The starting design was an 89-residue minibinder that laid four strands against a helix and the preceding loop of its target, a DUF5615 domain-containing protein from a Poribacteria bacterium.

Target sequence: MRLLADENFNRIEVEMLRSRGHDLVWIEEETPGIDDQMVLSRATSEGRVLLTSDKGHFGRLIFRHKQKAPFGVILFRVRRDNRSPSEVAQIMANVVESRSDWTENFFVVHNENDIQQRPMPS

Starting binder: MSFEEIKERLKEVLEELLKGGTFIPVEVDNFKLALYLDEEKGEVKIYIYSKKTKKKLSVKIPAPGKNAKIALESLLKKKEEIKKFVEKN

The predicted pose of the binder on its target:
């Protein structure tokens, strides 16, 4: 799957997704510190699902400021209590792979069984 | 030496962006460049990152109605700021 991870991802998570065969761009490797408008625009331009753990900034851009994200956004809110970094990364990878179509929706993910979905503005 | 190459690349990418893109990333030597068109504000954001020093520069230029002449003239006004950054990094 074509993915874009924001700078708040860590290398274990990025490497897990890549090891599963995903085509992932990581903002921390490519353009550290670019603003969220530019991150979203790259995801759109390159046909990538945006993966983020940053609650609020991308939601505000999409729902308040109407910036387009046609390939979808996944906001991970996975608890790290009693989990190794590798276990968190596995949960993220399993979620990404649980659907083939993330388009036109903003998703909030707490675990593999708790995925909330909100349609993008038209 | 790198500045002249970056300048020419920025001009090329800016023109391409105004023709039909919203975001174009480019790499020149040890620099990563990214350009983003904000059509609502009529402006282009330019990001330059040095892989060597890990320093970054962000500048904005006006591009009302995707006007290439206005955008290119405005890029020229940012020339010294970009040159200083490239030469230091």
């Amino acid at each position: 799957m074509r993915l874009l991870a924001d700078e708040n991802f860590n290398r274990i998570e990025v490497e897990m997704l890549r090891s599963r065969g995903h085509d992932l761009v990581w903002i921390e490797e490519e353009t550290p510190g670019i603003d969220d408008q530019m991150v979203l625009s790259r995801a759109t331009s390159e046909g990538r699902v945006l993966l983020t753990s940053d609650k609020g900034h991308f939601g505000r851009l999409i729902f308040r400021h109407k910036q387009k994200a046609p390939f979808g956004v996944i906001l991970f809110r996975v608890r790290r209590d009693n989990r190794s970094p590798s276990e968190v990364a596995q949960i993220m990878a399993n979620v990404v792979e649980s659907r083939s179509d993330w388009t036109e929706n903003f998703f909030v993910v707490h675990n593999e069984n708790d995925i909330q979905q909100r349609p993008m503005p038209s | 030496m790198s500045f002249e190459e970056i300048k020419e690349r920025l001009k090329e990418v800016l023109e391409e962006l105004l023709k039909g893109g919203t975001f174009i990333p480019v790499e020149v030597d040890n620099f990563k460049l990214a350009l983003y068109l904000d059509e609502e504000k009529g402006e282009v954001k330019i990001y330059i990152y040095s892989k060597k020093t890990k320093k970054k520069l962000s500048v904005k230029i006006p591009a009302p109605g995707k006007n290439a002449k206005i955008a290119l003239e405005s890029l020229l006004k940012k020339k010294e700021e970009i040159k200083k950054f490239v030469e230091k990094n």

The structures here were computed rather than measured, so read every effect on binding as a prediction.

The binder's F23 and Y36 rested on the target helix around M38 and S41, while its Y47, Y49 and K56 met the target loop running from T31 to D35. Polar contacts surrounded this patch: binder T22, K32, D38 and K45 reached target S41, E30, Q37 and D35, respectively.

The first design carried P25L in the binder's first strand, where the proline only grazed target E46. Following this mutation, the binder was predicted to bind much more tightly. The leucine settled against target R42, although binder K32 stopped packing against target E30. Leucine probably reached the nonpolar stem of the arginine better, and removing a proline may also have suited the strand. P25L was carried forward.

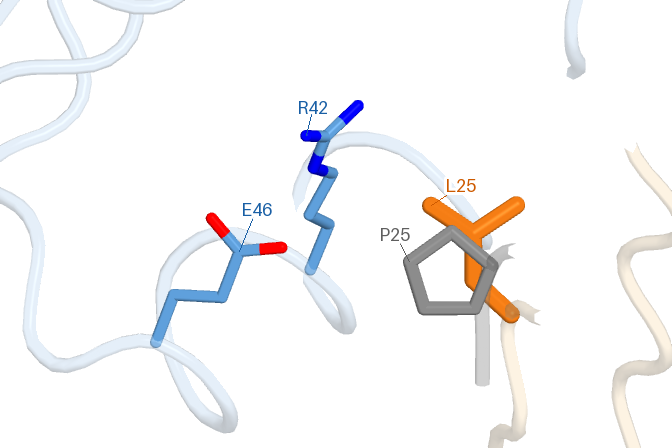
P25L beside target R42 and E46, with the old side chain in gray, the new one in orange and target residues in blue. Here and below, any dashes link polar atoms that lie close in one sampled model; the text goes by what most predictions agree on, which may be fewer bonds.

In the same strand, F23D replaced a ring that lay across target M38, S41 and R42. Predicted binding deteriorated sharply against the best design so far. The binder could no longer be placed on the target with confidence, likely because a short, charged aspartate cannot cover the surface that phenylalanine buried. F23 stayed.

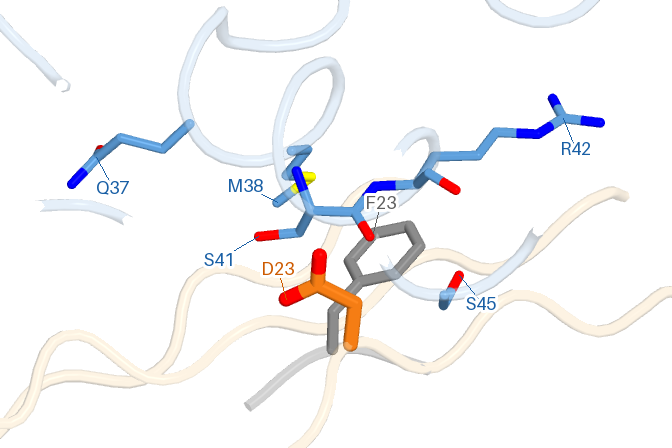
F23D, laid onto the earlier design's pose, near target M38, S41 and R42.

Y47W altered the third strand, where the tyrosine hydrogen-bonded to the backbone of target T31 and P32 and touched target T31, I34 and M38. Modelled binding after this mutation was greatly reduced. Tryptophan kept the packing and the bond to P32 but not the one to T31, and binder K32 lost its salt bridge. The larger ring apparently could not make up for the missing hydroxyl, and tyrosine was retained.

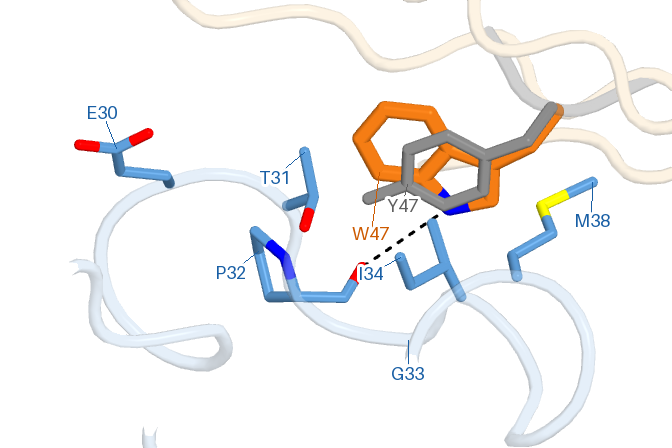
Y47W with target T31, P32, I34 and M38.

K32H changed a second-strand lysine that made both a salt bridge and a backbone hydrogen bond with target E30. The expected effect was a looser hold on the target. Histidine kept the hydrogen bond and lay against E30, but the salt bridge disappeared, as did the contacts of binder D38 and K56. A mostly neutral histidine is plausibly a poorer neighbor for glutamate. The mutation was dropped.

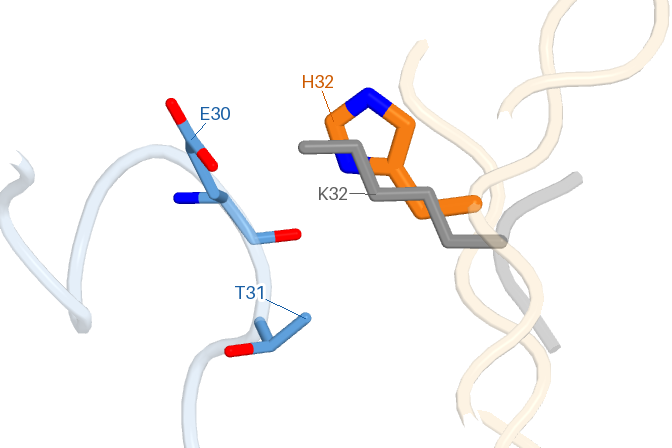
K32H next to target E30 and T31.

Further along that strand, Y36M replaced a tyrosine resting on target Q37, M38 and S41. The computed consequence was stronger binding. Methionine touched the same three residues, and binder K45 gained packing against target M38, though binder L25 left target R42 and binder K32 lost its salt bridge. A slim, flexible chain may fit this face of the helix better than a rigid ring. Y36M joined P25L in the best design so far.

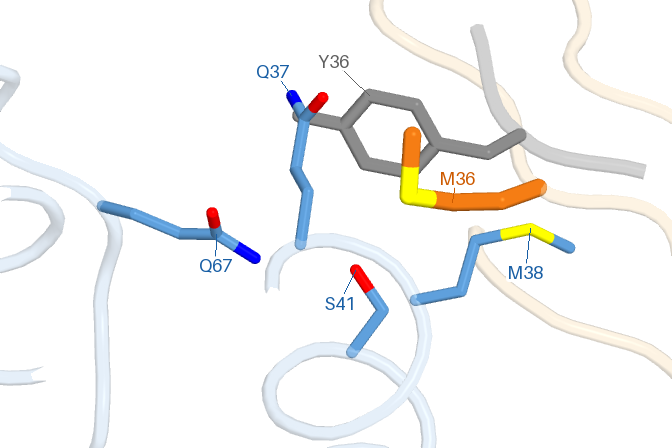
Y36M with target Q37, M38, S41 and Q67.

K7F lay in the binder's first helix, where the lysine had no lasting contact with the target. With this mutation, the binder was predicted to bind less tightly. Phenylalanine made no lasting contact either, so the interface did not explain the loss. K7 was kept.

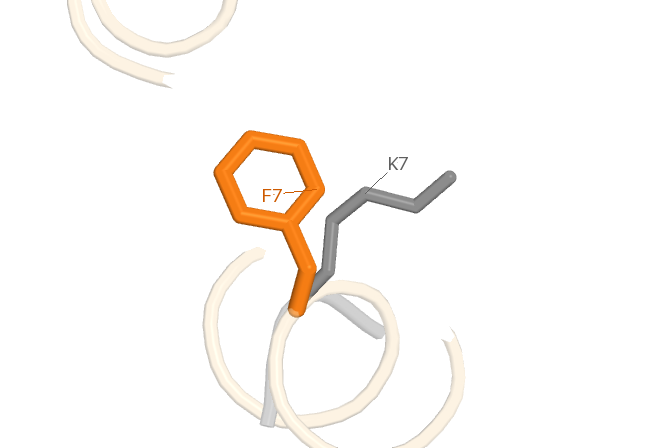
K7F, with no target residue near enough to be drawn.

M36E put a glutamate where the binder's methionine lay against target Q37, M38 and S41. Modelled binding fell far below that of the best design so far, even though glutamate preserved the packing and added hydrogen bonds to target Q37 and S41. Stripping water from a charged group is costly, and the new bonds probably did not repay that cost. Methionine remained.

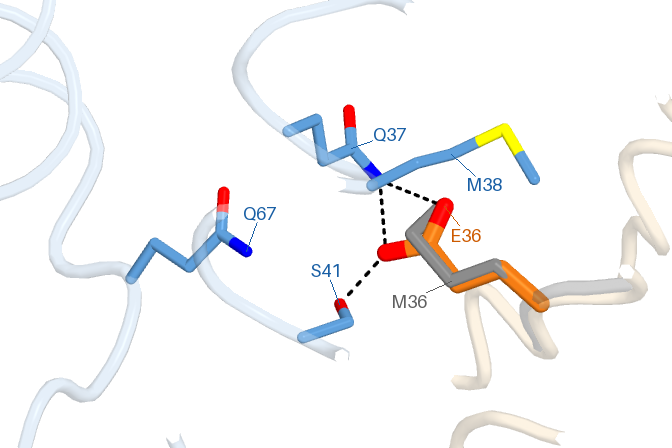
M36E among target Q37, M38, S41 and Q67.

K32E reversed the charge of a binder lysine whose remaining contact was a hydrogen bond to the backbone of target E30. Binding afterward was predicted to be much reduced, and no reliable arrangement of the complex emerged. Repulsion between the two glutamates is a likely cause, which would mean that charge mattered here even without a salt bridge. The lysine stayed.

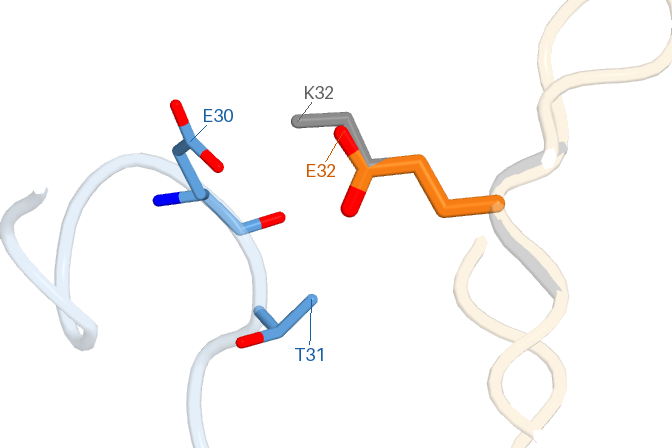
K32E, superimposed on the earlier design's pose, beside target E30 and T31.

In the binder's third strand, Y49D replaced a tyrosine that rested on target P32. The computed consequence was severely weakened binding, and the binder's position on the target became uncertain. Aromatic rings stack well against proline, and aspartate presumably gave up that contact while bringing a negative charge near target E30. Y49 was kept.

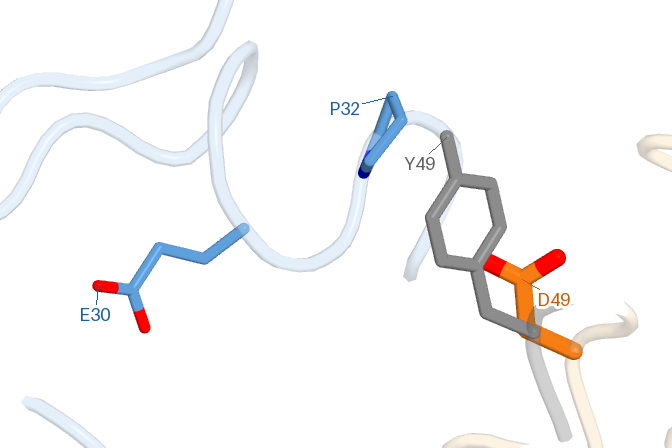
Y49D near target E30 and P32.

L25Y exchanged the first-strand leucine, which by now leaned on target T31. The effect in the model was a looser grip. Tyrosine reached both T31 and R42 of the target, and binder K32 added contacts with target E29 and E30, so the contacts alone did not account for the result. A medium-sized aliphatic group may simply fit more comfortably here, and leucine was retained.

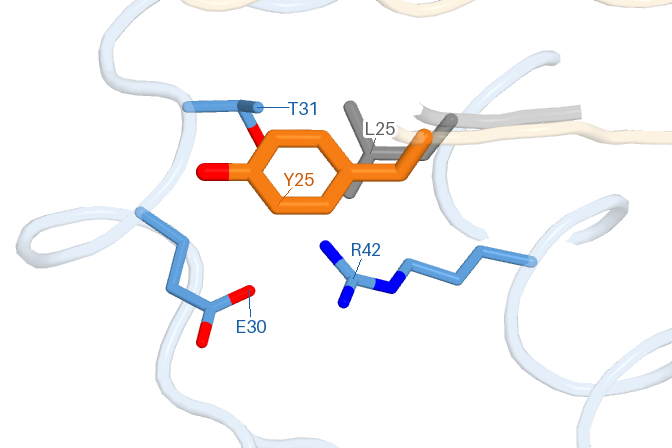
L25Y with target E30, T31 and R42.

T22L sat in the loop before the binder's first strand. The threonine had initially hydrogen-bonded to target S41 but had no persistent partner in the best design so far. Following this mutation, the binder was expected to bind more tightly. Leucine lay against target S41 and T44, probably extending the buried patch along the helix. T22L was carried forward with P25L and Y36M.

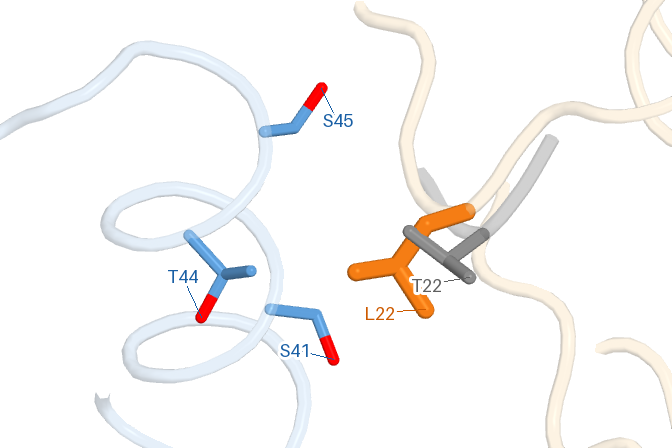
T22L alongside target S41, T44 and S45.

M36L swapped the second-strand methionine, which covered target Q37, M38 and S41, for another nonpolar residue. Predicted binding dropped steeply from the best design so far. Leucine touched target Q37 and M38 but missed S41. Nearby, binder L22 lost both of its contacts, and the backbone of binder F23 lost a hydrogen bond to target S45. The shorter, branched side chain seems to have changed how the binder sat on the helix, suggesting that shape mattered as well as hydrophobicity. The mutation was discarded.

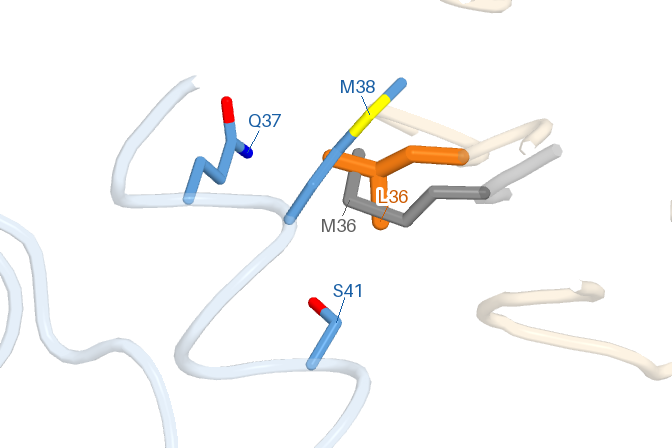
M36L facing target Q37, M38 and S41.

Y47H put a smaller ring in place of the third-strand tyrosine, which bonded to the backbone of target T31 and P32 and nestled among target T31, I34 and M38. Modelled binding after the change was far weaker. Histidine kept the bond to P32 and touched target G33, I34 and M38, but lost all contact with T31. Like tryptophan, it apparently could not reproduce the bridging role of a hydroxyl, which can donate and accept hydrogen bonds at once. Y47 remained.

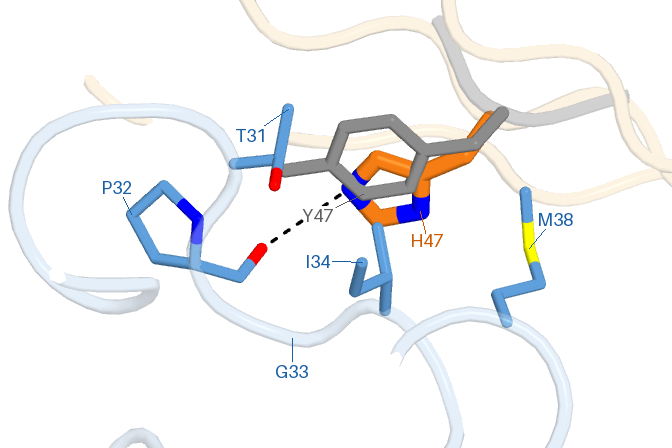
Y47H with target T31, P32, G33, I34 and M38.

F23M replaced the first-strand phenylalanine, whose ring covered target M38, S41 and R42 while its backbone bonded to target S45. The predicted effect was a much looser hold. Methionine met the same three residues, but the bond to S45 was gone and binder L25 came away from target T31. Together with the aspartate result, this suggested that the site favors a broad, rigid ring. Phenylalanine was retained.

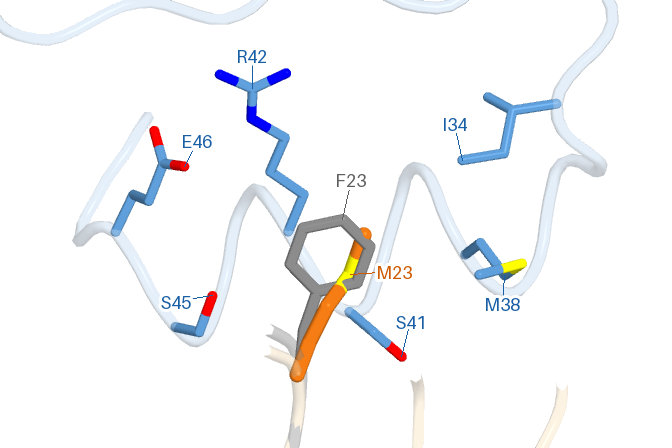
F23M near target M38, S41, R42 and S45.

M36K introduced a positive charge where the binder's methionine met target Q37, M38 and S41. The expected consequence was greatly weakened binding. Lysine lay against the same residues, while binder D38 lost its hydrogen bond to target Q37. Lysine is long and unbranched like methionine, so the likely trouble, as with glutamate, was a charge in a partly buried spot. M36 stayed.

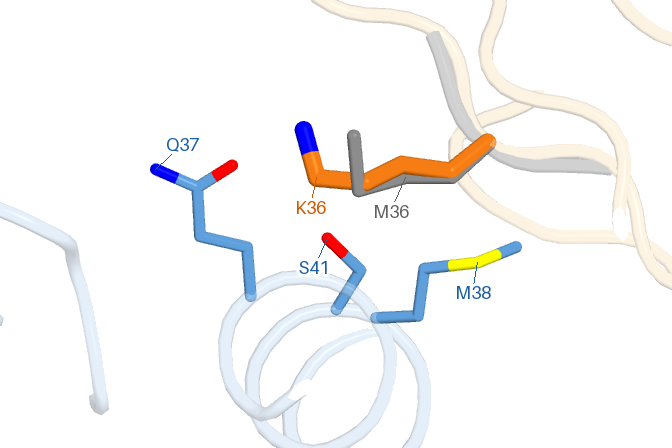
M36K beside target Q37, M38 and S41.

Also in the second strand, D38T changed an aspartate that hydrogen-bonded to target Q37. With this mutation, the binder was predicted to bind less tightly. Threonine found no consistent partner on the target, and losing the carboxylate as an acceptor for the glutamine is the simplest explanation. The aspartate was kept.

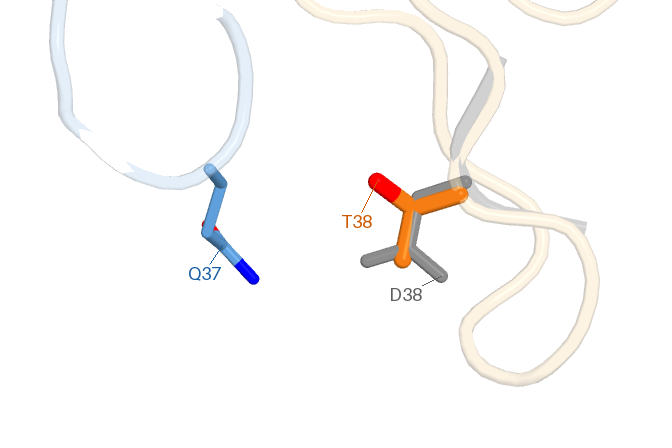
D38T next to target Q37.

K56L altered the binder's fourth strand, where the lysine lay over target G33. Computed binding declined relative to the best design so far. Leucine still touched G33, and binder F23 even gained a contact with target I34, so the contacts offered no clear reason. This position at the rim may favor a side chain whose tip is comfortable in water. The mutation was not carried forward.

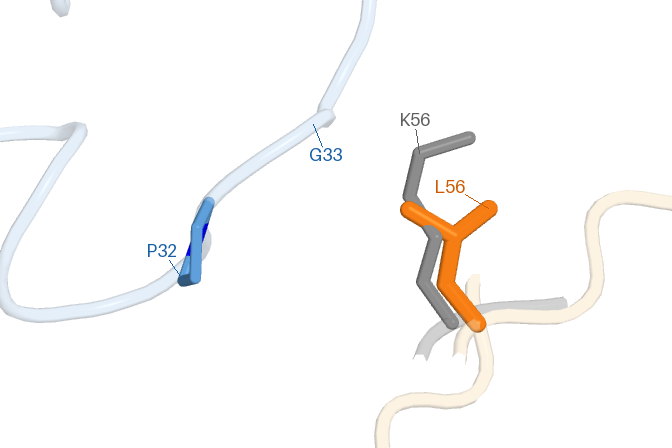
K56L with target P32 and G33.

L35R replaced a second-strand leucine that only brushed target M38. Predicted binding after this mutation was sharply reduced. Arginine hardly reached M38 either, but binder L22, L25 and K32 lost their contacts with target S41, T31 and E30, respectively. Neighboring side chains in a strand point in opposite directions, so with M36 facing the target, L35 probably faced the binder's own core, where a large charged residue could distort the sheet. Leucine remained.

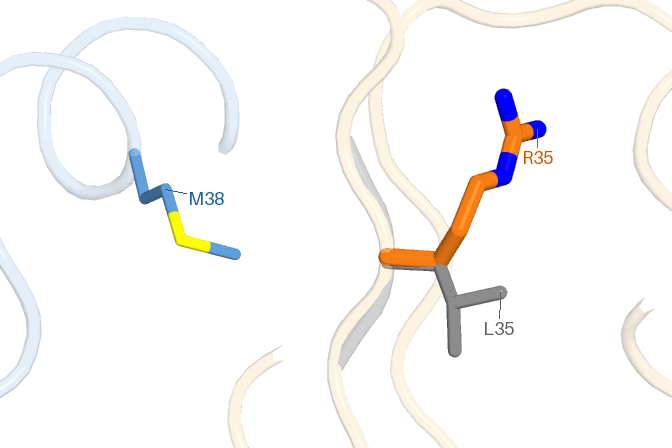
L35R near target M38.

The best design overall carried T22L, P25L and Y36M, and it was predicted to bind far more tightly than the starting design, with a confidently modelled interface.

Final binder: MSFEEIKERLKEVLEELLKGGLFILVEVDNFKLALMLDEEKGEVKIYIYSKKTKKKLSVKIPAPGKNAKIALESLLKKKEEIKKFVEKN

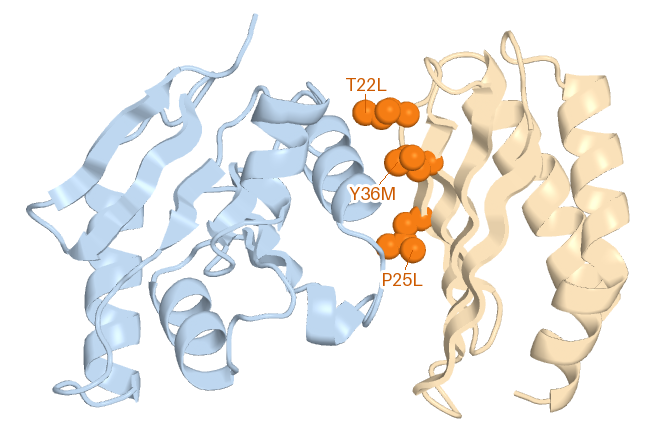
The whole final complex, with the target in pale blue, the binder in pale orange and the side chains that differ from the start as orange spheres.

For this target, the predictions favor a binder that covers the helix around target M38 and S41 with well-fitted nonpolar side chains: an aromatic ring at binder position 23, a flexible, uncharged methionine at 36, and leucines at 22 and 25. Against the target loop, they favor tyrosine at binder position 47, bonding to the backbone of both target T31 and P32, and another at 49 resting on target P32. Around the rim, they favor keeping binder K32 near target E30, binder D38 on target Q37 and binder K56 over target G33. Binder K45 paired with target D35 but was never varied.

The predictions argue against either charge or a branched leucine at binder position 36, acids at 23, 32 or 49, methionine at 23, a bulky ring at 25, and tryptophan or histidine at 47. They also favor leaving binder L35 and K7 alone, although these hardly met the target. Extra contacts did not by themselves improve predicted binding; each side chain also seemed to need the shape and polarity suited to its place.